Target, glycine cleavage system H protein: MDRKLKFNESHEWIKDNGNGTITIGISDHAQQLLGDVVFVDLPKVGRKVKIGEGFSLVESAKVVSNIYAPVNGEIVEVNKILERKPELINEEPFNGGWIVKIKLTDNCNLDHLMTAGVYQASIEN

Starting nanobody, numbered sequentially rather than by an antibody scheme: QVQLQESGGGLVQAGGSLRLSCAASGSTVSKHIMTWYRQAPGKQREWVATMFTSGRITYASSVEGRFTLSRDNAKNTVYLQMNSLKPEDTAVYYCNLEKEVTDYWGQGTQVTVSS

Predicted complex (target, then binder):
């Protein structure tokens, strides 16, 4: 787990791309809980989102899970490969399993999100 | 198993108020993300408000300043206080609880705002 990643309490990871955008996906912990992912409901590019908004879904054989926006912003890219290979979420959750990229609004930052260390502690007993 | 029951919907005149309740069993509301959604006929489900486990609350822009999300831990219930209601607030309102990665939904409660 990249120690520079940030995390939402709903188990999304957030990578700061350094250009006013972020990349998000779900954590290795979340994909283990889901089991085999069979479908990802990708949003349309251009959709505006607010922190806490459920804007997408991941479906496994066992459960359907909402993906919650960790920032205020606009969706600027989606990982269309997940339409054919949703299992990338299981196989490469932090790499090929990325889901969307979001352009932050001018006033939005990442300070409300957990560091990797805090997140790791939160998922341990 | 987690079950959610919404209540408190009804018919109200524009400018009026309603308080929706979402009572949970099988899980504790304070330990999970609680979200309200609404769906008007012929429209997609619309996010309304989210309460994080920390107690942080976020609102959709269309309801901010008019709606207030709260919880009563002793009754294991979240509330959506809806003030200054408008006809465009007419919808079925759904409560959602996320436990780990699973989202649980109530059956919904109808809110109708007459002009």
């Amino acid at each position: 787990m990249d120690r520079k990643l940030k995390f939402n309490e709903s188990h999304e990871w957030i990578k700061d791309n350094g250009n006013g955008t972020i990349t998000i996906g779900i954590s290795d912990h979340a994909q283990q809980l889901l089991g085999d992912v069979v479908f990802v409901d990708l949003p349309k590019v251009g959709r505006k989102v607010k922190i806490g908004e459920g804007f997408s879904l991941v479906e496994s054989a066992k459960v359907v899970s909402n993906i919650y926006a960790p920032v205020n912003g606009e969706i600027v890219e989606v990982n269309k490969i997940l339409e054919r290979k949703p299992e990338l979420i299981n196989e490469e959750p932090f790499n090929g399993g990325w889901i969307v990229k979001i352009k932050l609004t001018d006033n939005c930052n990442l300070d409300h999100l957990m560091t990797a260390g805090v997140y790791q502690a939160s998922i341990e007993n | 198993q987690v079950q959610l029951q919404e209540s408190g919907g009804g018919l109200v005149q524009a400018g009026g108020s309603l308080r929706l309740s979402c009572a949970a069993s099988g899980s504790t509301v304070s330990k999970h993300i609680m979200t309200w959604y609404r769906q008007a006929p012929g429209k997609q489900r619309e996010w309304v408000a989210t309460m994080f486990t920390s107690g942080r609350i976020t609102y959709a822009s269309s309801v901010e300043g008019r709606f207030t999300l709260s919880r009563d831990n002793a009754k294991n219930t979240v509330y959506l206080q809806m003030n200054s209601l408008k006809p465009e607030d007419t919808a079925v309102y759904y409560c959602n609880l996320e436990k780990e990665v699973t989202d649980y939904w109530g059956q919904g409660t109808q809110v109708t705002v007459s002009s």

The site combines the target's loops at E9–S10 and K50–G54, strand residues including V63–N66 and Y68, and a helical patch at A30, L33 and L34. The nanobody's CDR1 meets E9 and S10, while CDR2 and framework residues engage E9 and K50–E53. CDR3 covers the strand and helical patch. All structures and changes in binding described here come from computation, not experiment. Each variant is built on and compared with the incumbent, the best design so far.

The I33P variant ranks far worse than the starting design. I33 in CDR1 rests against the target's E9 and S10, whereas the proline variant cannot be placed reliably. Proline restricts the backbone and lacks an amide hydrogen, so it may distort the base of the loop.

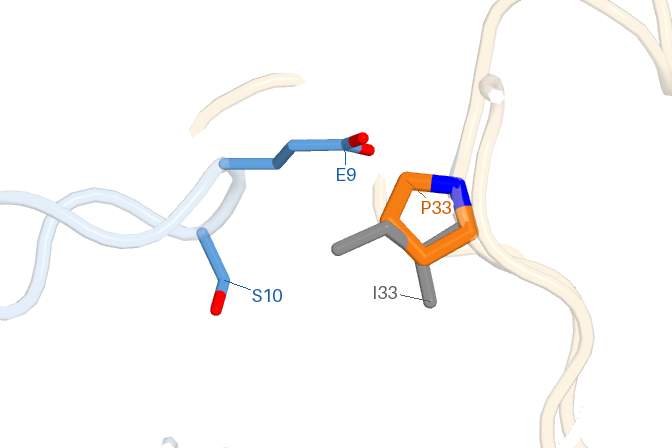
I33P near target E9 and S10, with the old side chain gray, the new one orange and target residues blue. Only one of the repeated predictions is pictured each time, with dashes for its possible hydrogen bonds; the description keeps to bonds found in a majority of the models.

E98F, in CDR3, is predicted to bind much more tightly and becomes the incumbent. The glutamate lies against target Y68; phenylalanine keeps that contact and reaches S10, although binder R56 loses its packing against target I51. The ring probably fills this space better, and removing a negative charge may also help.

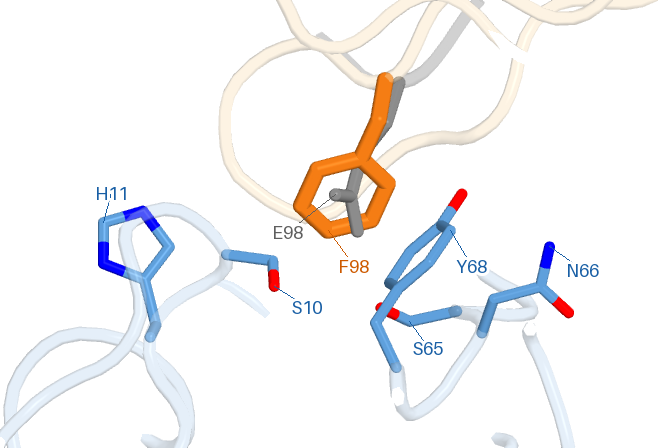
E98F with target S10, H11, S65, N66 and Y68.

With F52W in CDR2, predicted binding is much weaker. Tryptophan retains the phenylalanine's contacts with target E9, I51 and G52 and adds N8. The contacts alone do not explain the loss, though the larger ring may fit poorly between the two target loops.

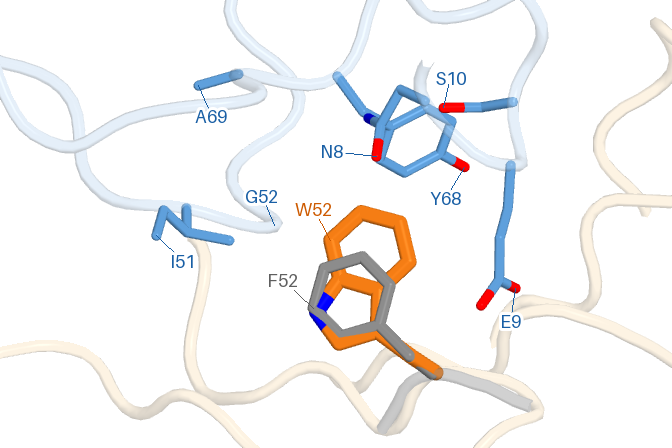
F52W with target N8, E9, S10, I51, G52, Y68 and A69.

T50P, also in CDR2, ranks far below the incumbent. The threonine sits against target G52 and hydrogen bonds to its backbone, while the variant has no dependable modelled arrangement. Proline removes the hydroxyl and may disrupt the strand supporting CDR2.

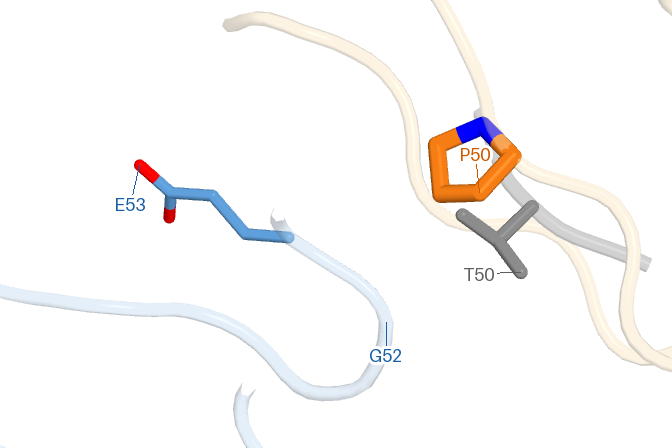
T50P with target G52 and E53.

I33T is predicted to bind far more weakly. The binder trades packing against target E9 and S10 for a hydrogen bond to E9. That bond apparently does not compensate for the lost nonpolar surface.

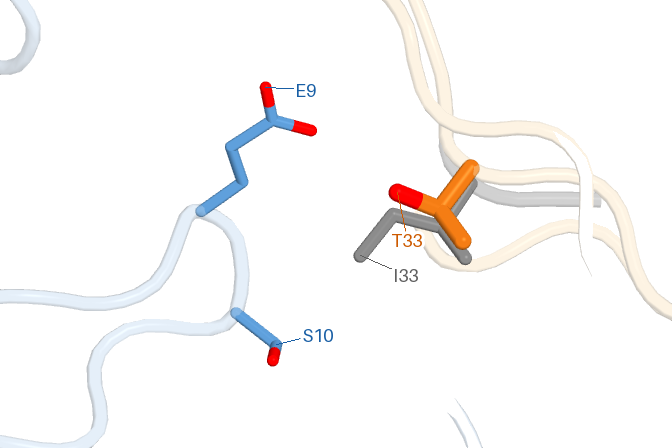
I33T with target E9 and S10.

Together, T53H in CDR2 and F98I rank much worse. In the incumbent, T53 hydrogen bonds to target E9 through both backbone and side chain, and F98 covers S10 and Y68. The variant's position on the target is uncertain, so its contacts cannot be read, and neither replacement can be singled out.

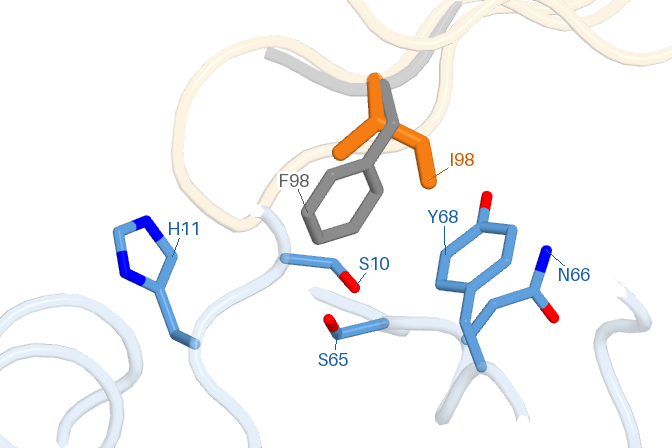
F98I, with the variant laid onto the incumbent's pose, beside target S10, H11, S65, N66 and Y68.

Y59Q in CDR2 with D103N in CDR3 is predicted to bind better, and both replacements carry forward. Q59 preserves the backbone hydrogen bond to target K50. N103 still bonds to Y68 and the backbone of N66, but gives up the bond to the N66 side chain, and binder N96 loses its bond to Y68. The contacts do not account for the gain. Removing another negative charge may help, but the two replacements are not separated.

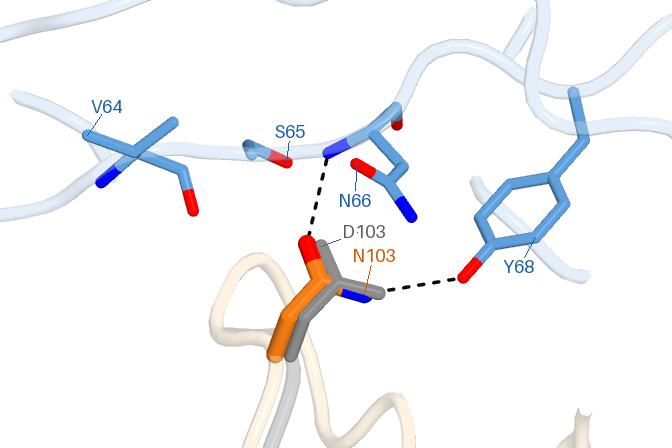
D103N with target V64, S65, N66 and Y68.

The variant carrying T53K and, in CDR3, E100Y ranks far worse. K53 keeps the backbone hydrogen bond to target E9 but loses the side-chain bond, and forms no salt bridge despite its charge. Y100 only grazes target H11 and L33, where the glutamate sat firmly against L33. Either loss could contribute.

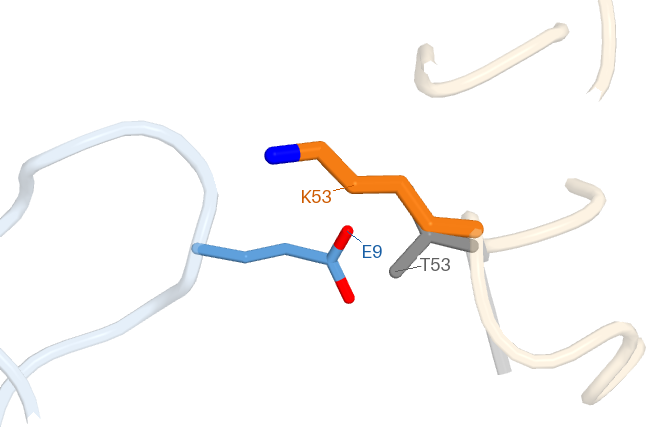
T53K with target E9.

Predicted binding is much weaker for F98V with V101I in CDR3. V98 still touches target Y68 but no longer reaches S10. I101 keeps the contacts with A30, L33 and L34 and the backbone bond to S65, and adds V63. Meanwhile, binder N103 shifts its bond from the backbone of target N66 to the side chain. Shorter reach at 98 is a plausible cause, though crowding at 101 cannot be excluded.

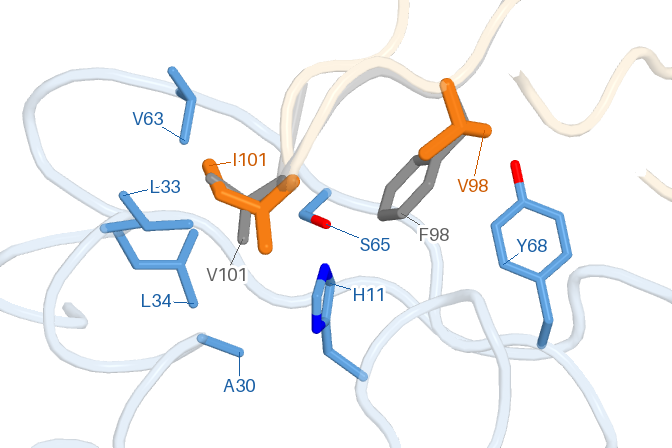
V101I and F98V with target H11, A30, L33, L34, V63, S65 and Y68.

R56Y in CDR2 with E100D ranks about level with the incumbent, which is retained. Both arginine and tyrosine at 56 only brush target I51, and aspartate at 100 preserves the charge and the contact with L33. The interface changes little, consistent with tolerance at both positions.

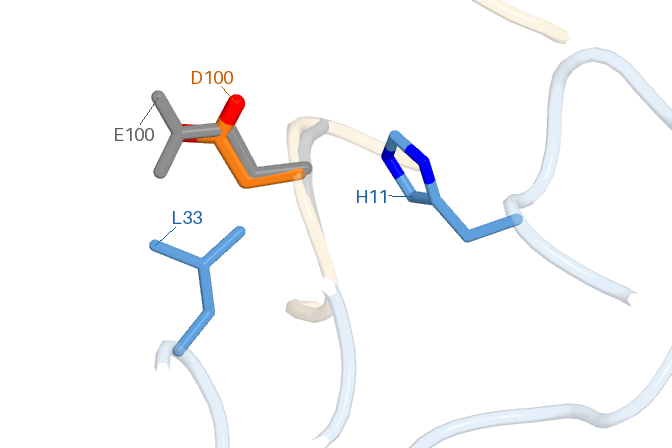
E100D with target H11 and L33.

Q59I leaves predicted binding essentially unchanged and is not adopted. The hydrogen bond to target K50 comes from the binder's backbone and survives, which probably explains why polar and nonpolar side chains serve equally.

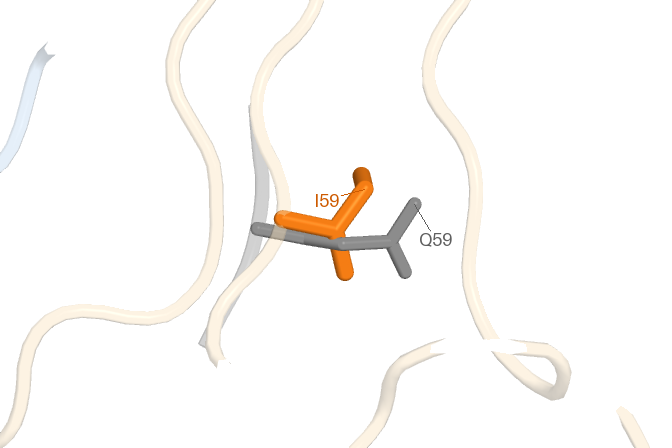
Q59I, with no target residue close enough to be drawn.

I33T, now made in the incumbent carrying Q59 and N103, ranks worse. Packing against target E9 and S10 again gives way to a hydrogen bond with E9. The penalty is smaller in this background, but it supports the same preference for a nonpolar side chain.

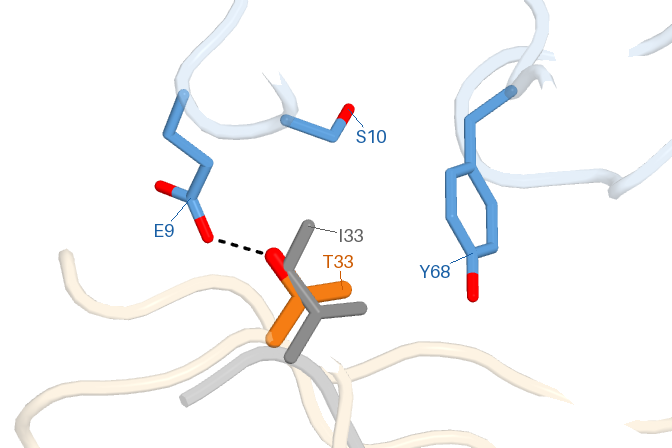
I33T with target E9, S10 and Y68.

T50N with F52Q is predicted to bind much worse. N50 maintains the threonine's interactions with target G52, but Q52 touches only E9, leaving I51 and G52. Framework W47 also loses its bond to the G52 backbone. New hydrogen bonds from binder S61 to target K50 and from binder E100 to target H29 evidently fall short. Lost nonpolar contact at 52 may matter, although T50N could share responsibility.

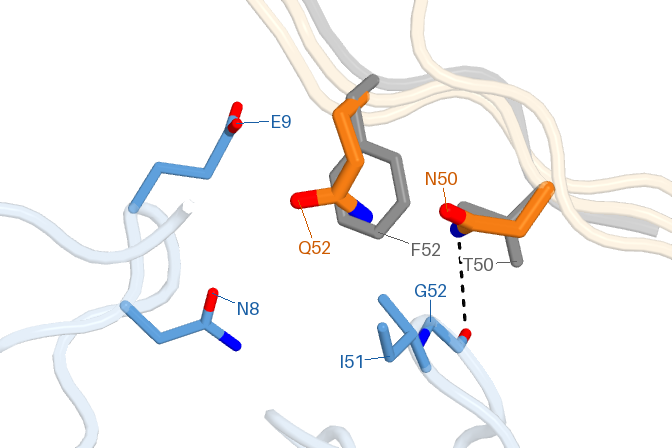
F52Q and T50N with target N8, E9, I51 and G52.

F52L with F98R is predicted to bind more tightly, and this pair enters the incumbent. Leucine makes only light contact with target E9, I51 and G52. Arginine stays against Y68 and hydrogen bonds to S65 and the backbones of S10 and N66. Elsewhere, binder I33 gains contact with Y68 and S61 bonds to K50, while W47 loses its bond to G52. The arginine's long reach and hydrogen-bond donors offer a likely explanation, but this variant does not isolate them.

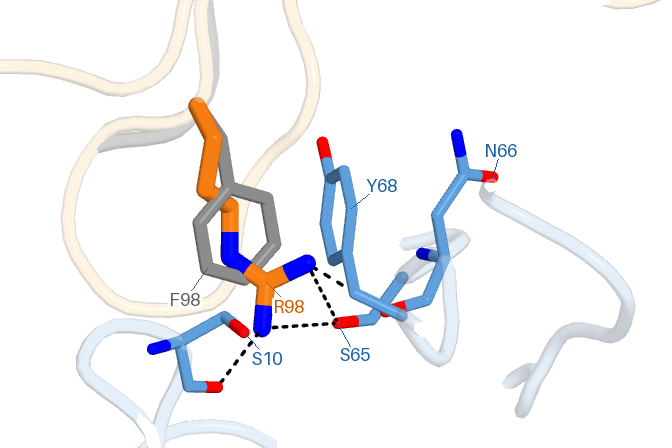
F98R with target S10, S65, N66 and Y68.

T102S in CDR3 ranks about the same, so threonine stays. Either residue is only marginally in contact with target V63, suggesting that the methyl group contributes little. Binder I33 loses its contact with Y68 without an evident cost.

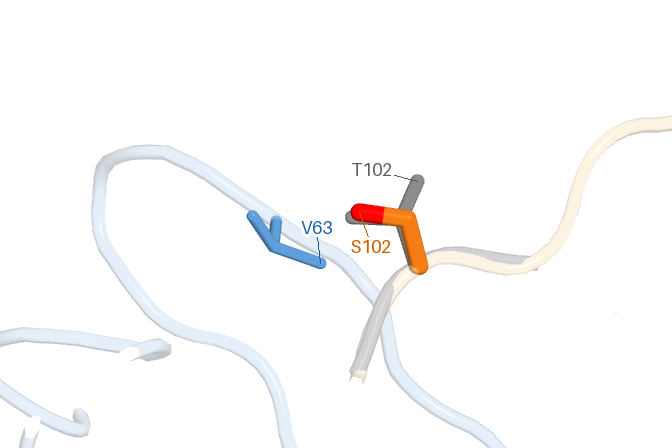
T102S with target V63.

Combining I33F and L52E gives a far worse ranking. F33 contacts target E9 and Y68 but not S10, and E52 loses the leucine's slight contact with E9. Binder T53 loses its backbone bond to E9, while R56 gains contact with target H112. A bulky ring and a negative charge near E9 could each unsettle this region.

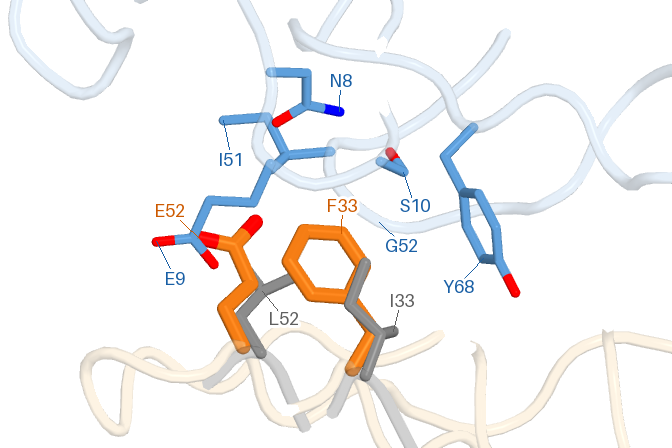
I33F and L52E with target N8, E9, S10, I51, G52 and Y68.

R98S is predicted to bind more weakly. Serine still touches target Y68 but makes none of the arginine's hydrogen bonds to S10, S65 and N66, presumably because it is too short. As a single replacement, it shows that the arginine contributes to the incumbent's predicted binding.

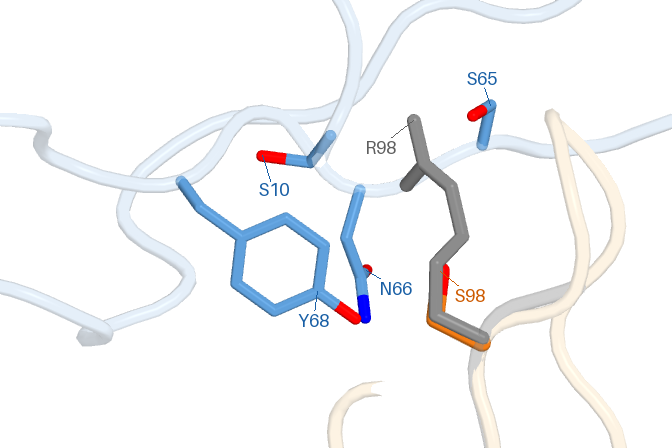
R98S with target S10, S65, N66 and Y68.

The best design overall carries F52L, Y59Q, E98R and D103N. It ranks far better than the start, and its interface is predicted with confidence.

Final design: QVQLQESGGGLVQAGGSLRLSCAASGSTVSKHIMTWYRQAPGKQREWVATMLTSGRITQASSVEGRFTLSRDNAKNTVYLQMNSLKPEDTAVYYCNLRKEVTNYWGQGTQVTVSS

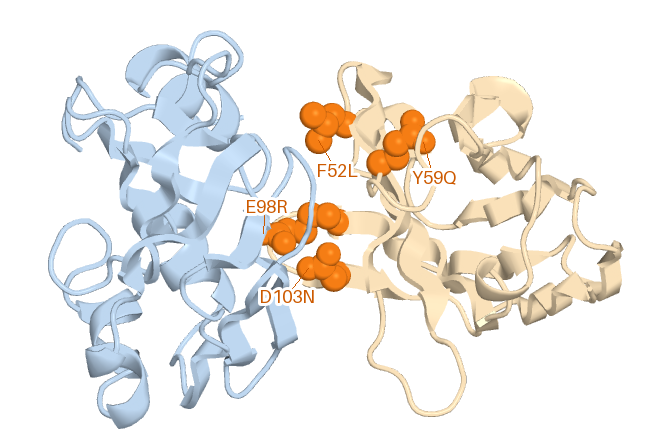
The final complex, with the target pale blue, the binder pale orange and side chains that differ from the start as orange spheres.

For this target, the predictions favor a side chain at binder position 98 that lies against Y68 and reaches S10. Phenylalanine does so through packing, and arginine adds hydrogen bonds to the backbone and to S65. Glutamate and serine fare worse, as do the paired variants containing valine or isoleucine. Nearby, the favored design has a neutral amide at 103 bonding to target N66 and Y68, a bond from framework Y37 to N66, and V101 against the nonpolar patch of A30, L33 and L34.

Around the target's two loops, the predictions favor isoleucine at binder position 33 and a moderately sized nonpolar residue, phenylalanine or leucine, at 52. The best design retains threonines at 50, 53 and 58, whose hydroxyls bond to the G52 backbone, E9 and the I51 backbone, respectively. Framework W47 covers target K50, G52 and E53, and E64 forms a salt bridge with K50. Binder positions 56, 59 and 102 appear tolerant of the replacements tried, and 100 accepts either acidic residue.

The clearest replacements to avoid are proline at 33 or 50, threonine at 33 and tryptophan at 52. Polar or acidic residues at 52, larger residues at 53 and phenylalanine at 33 also look unfavorable, though that evidence comes only from paired replacements.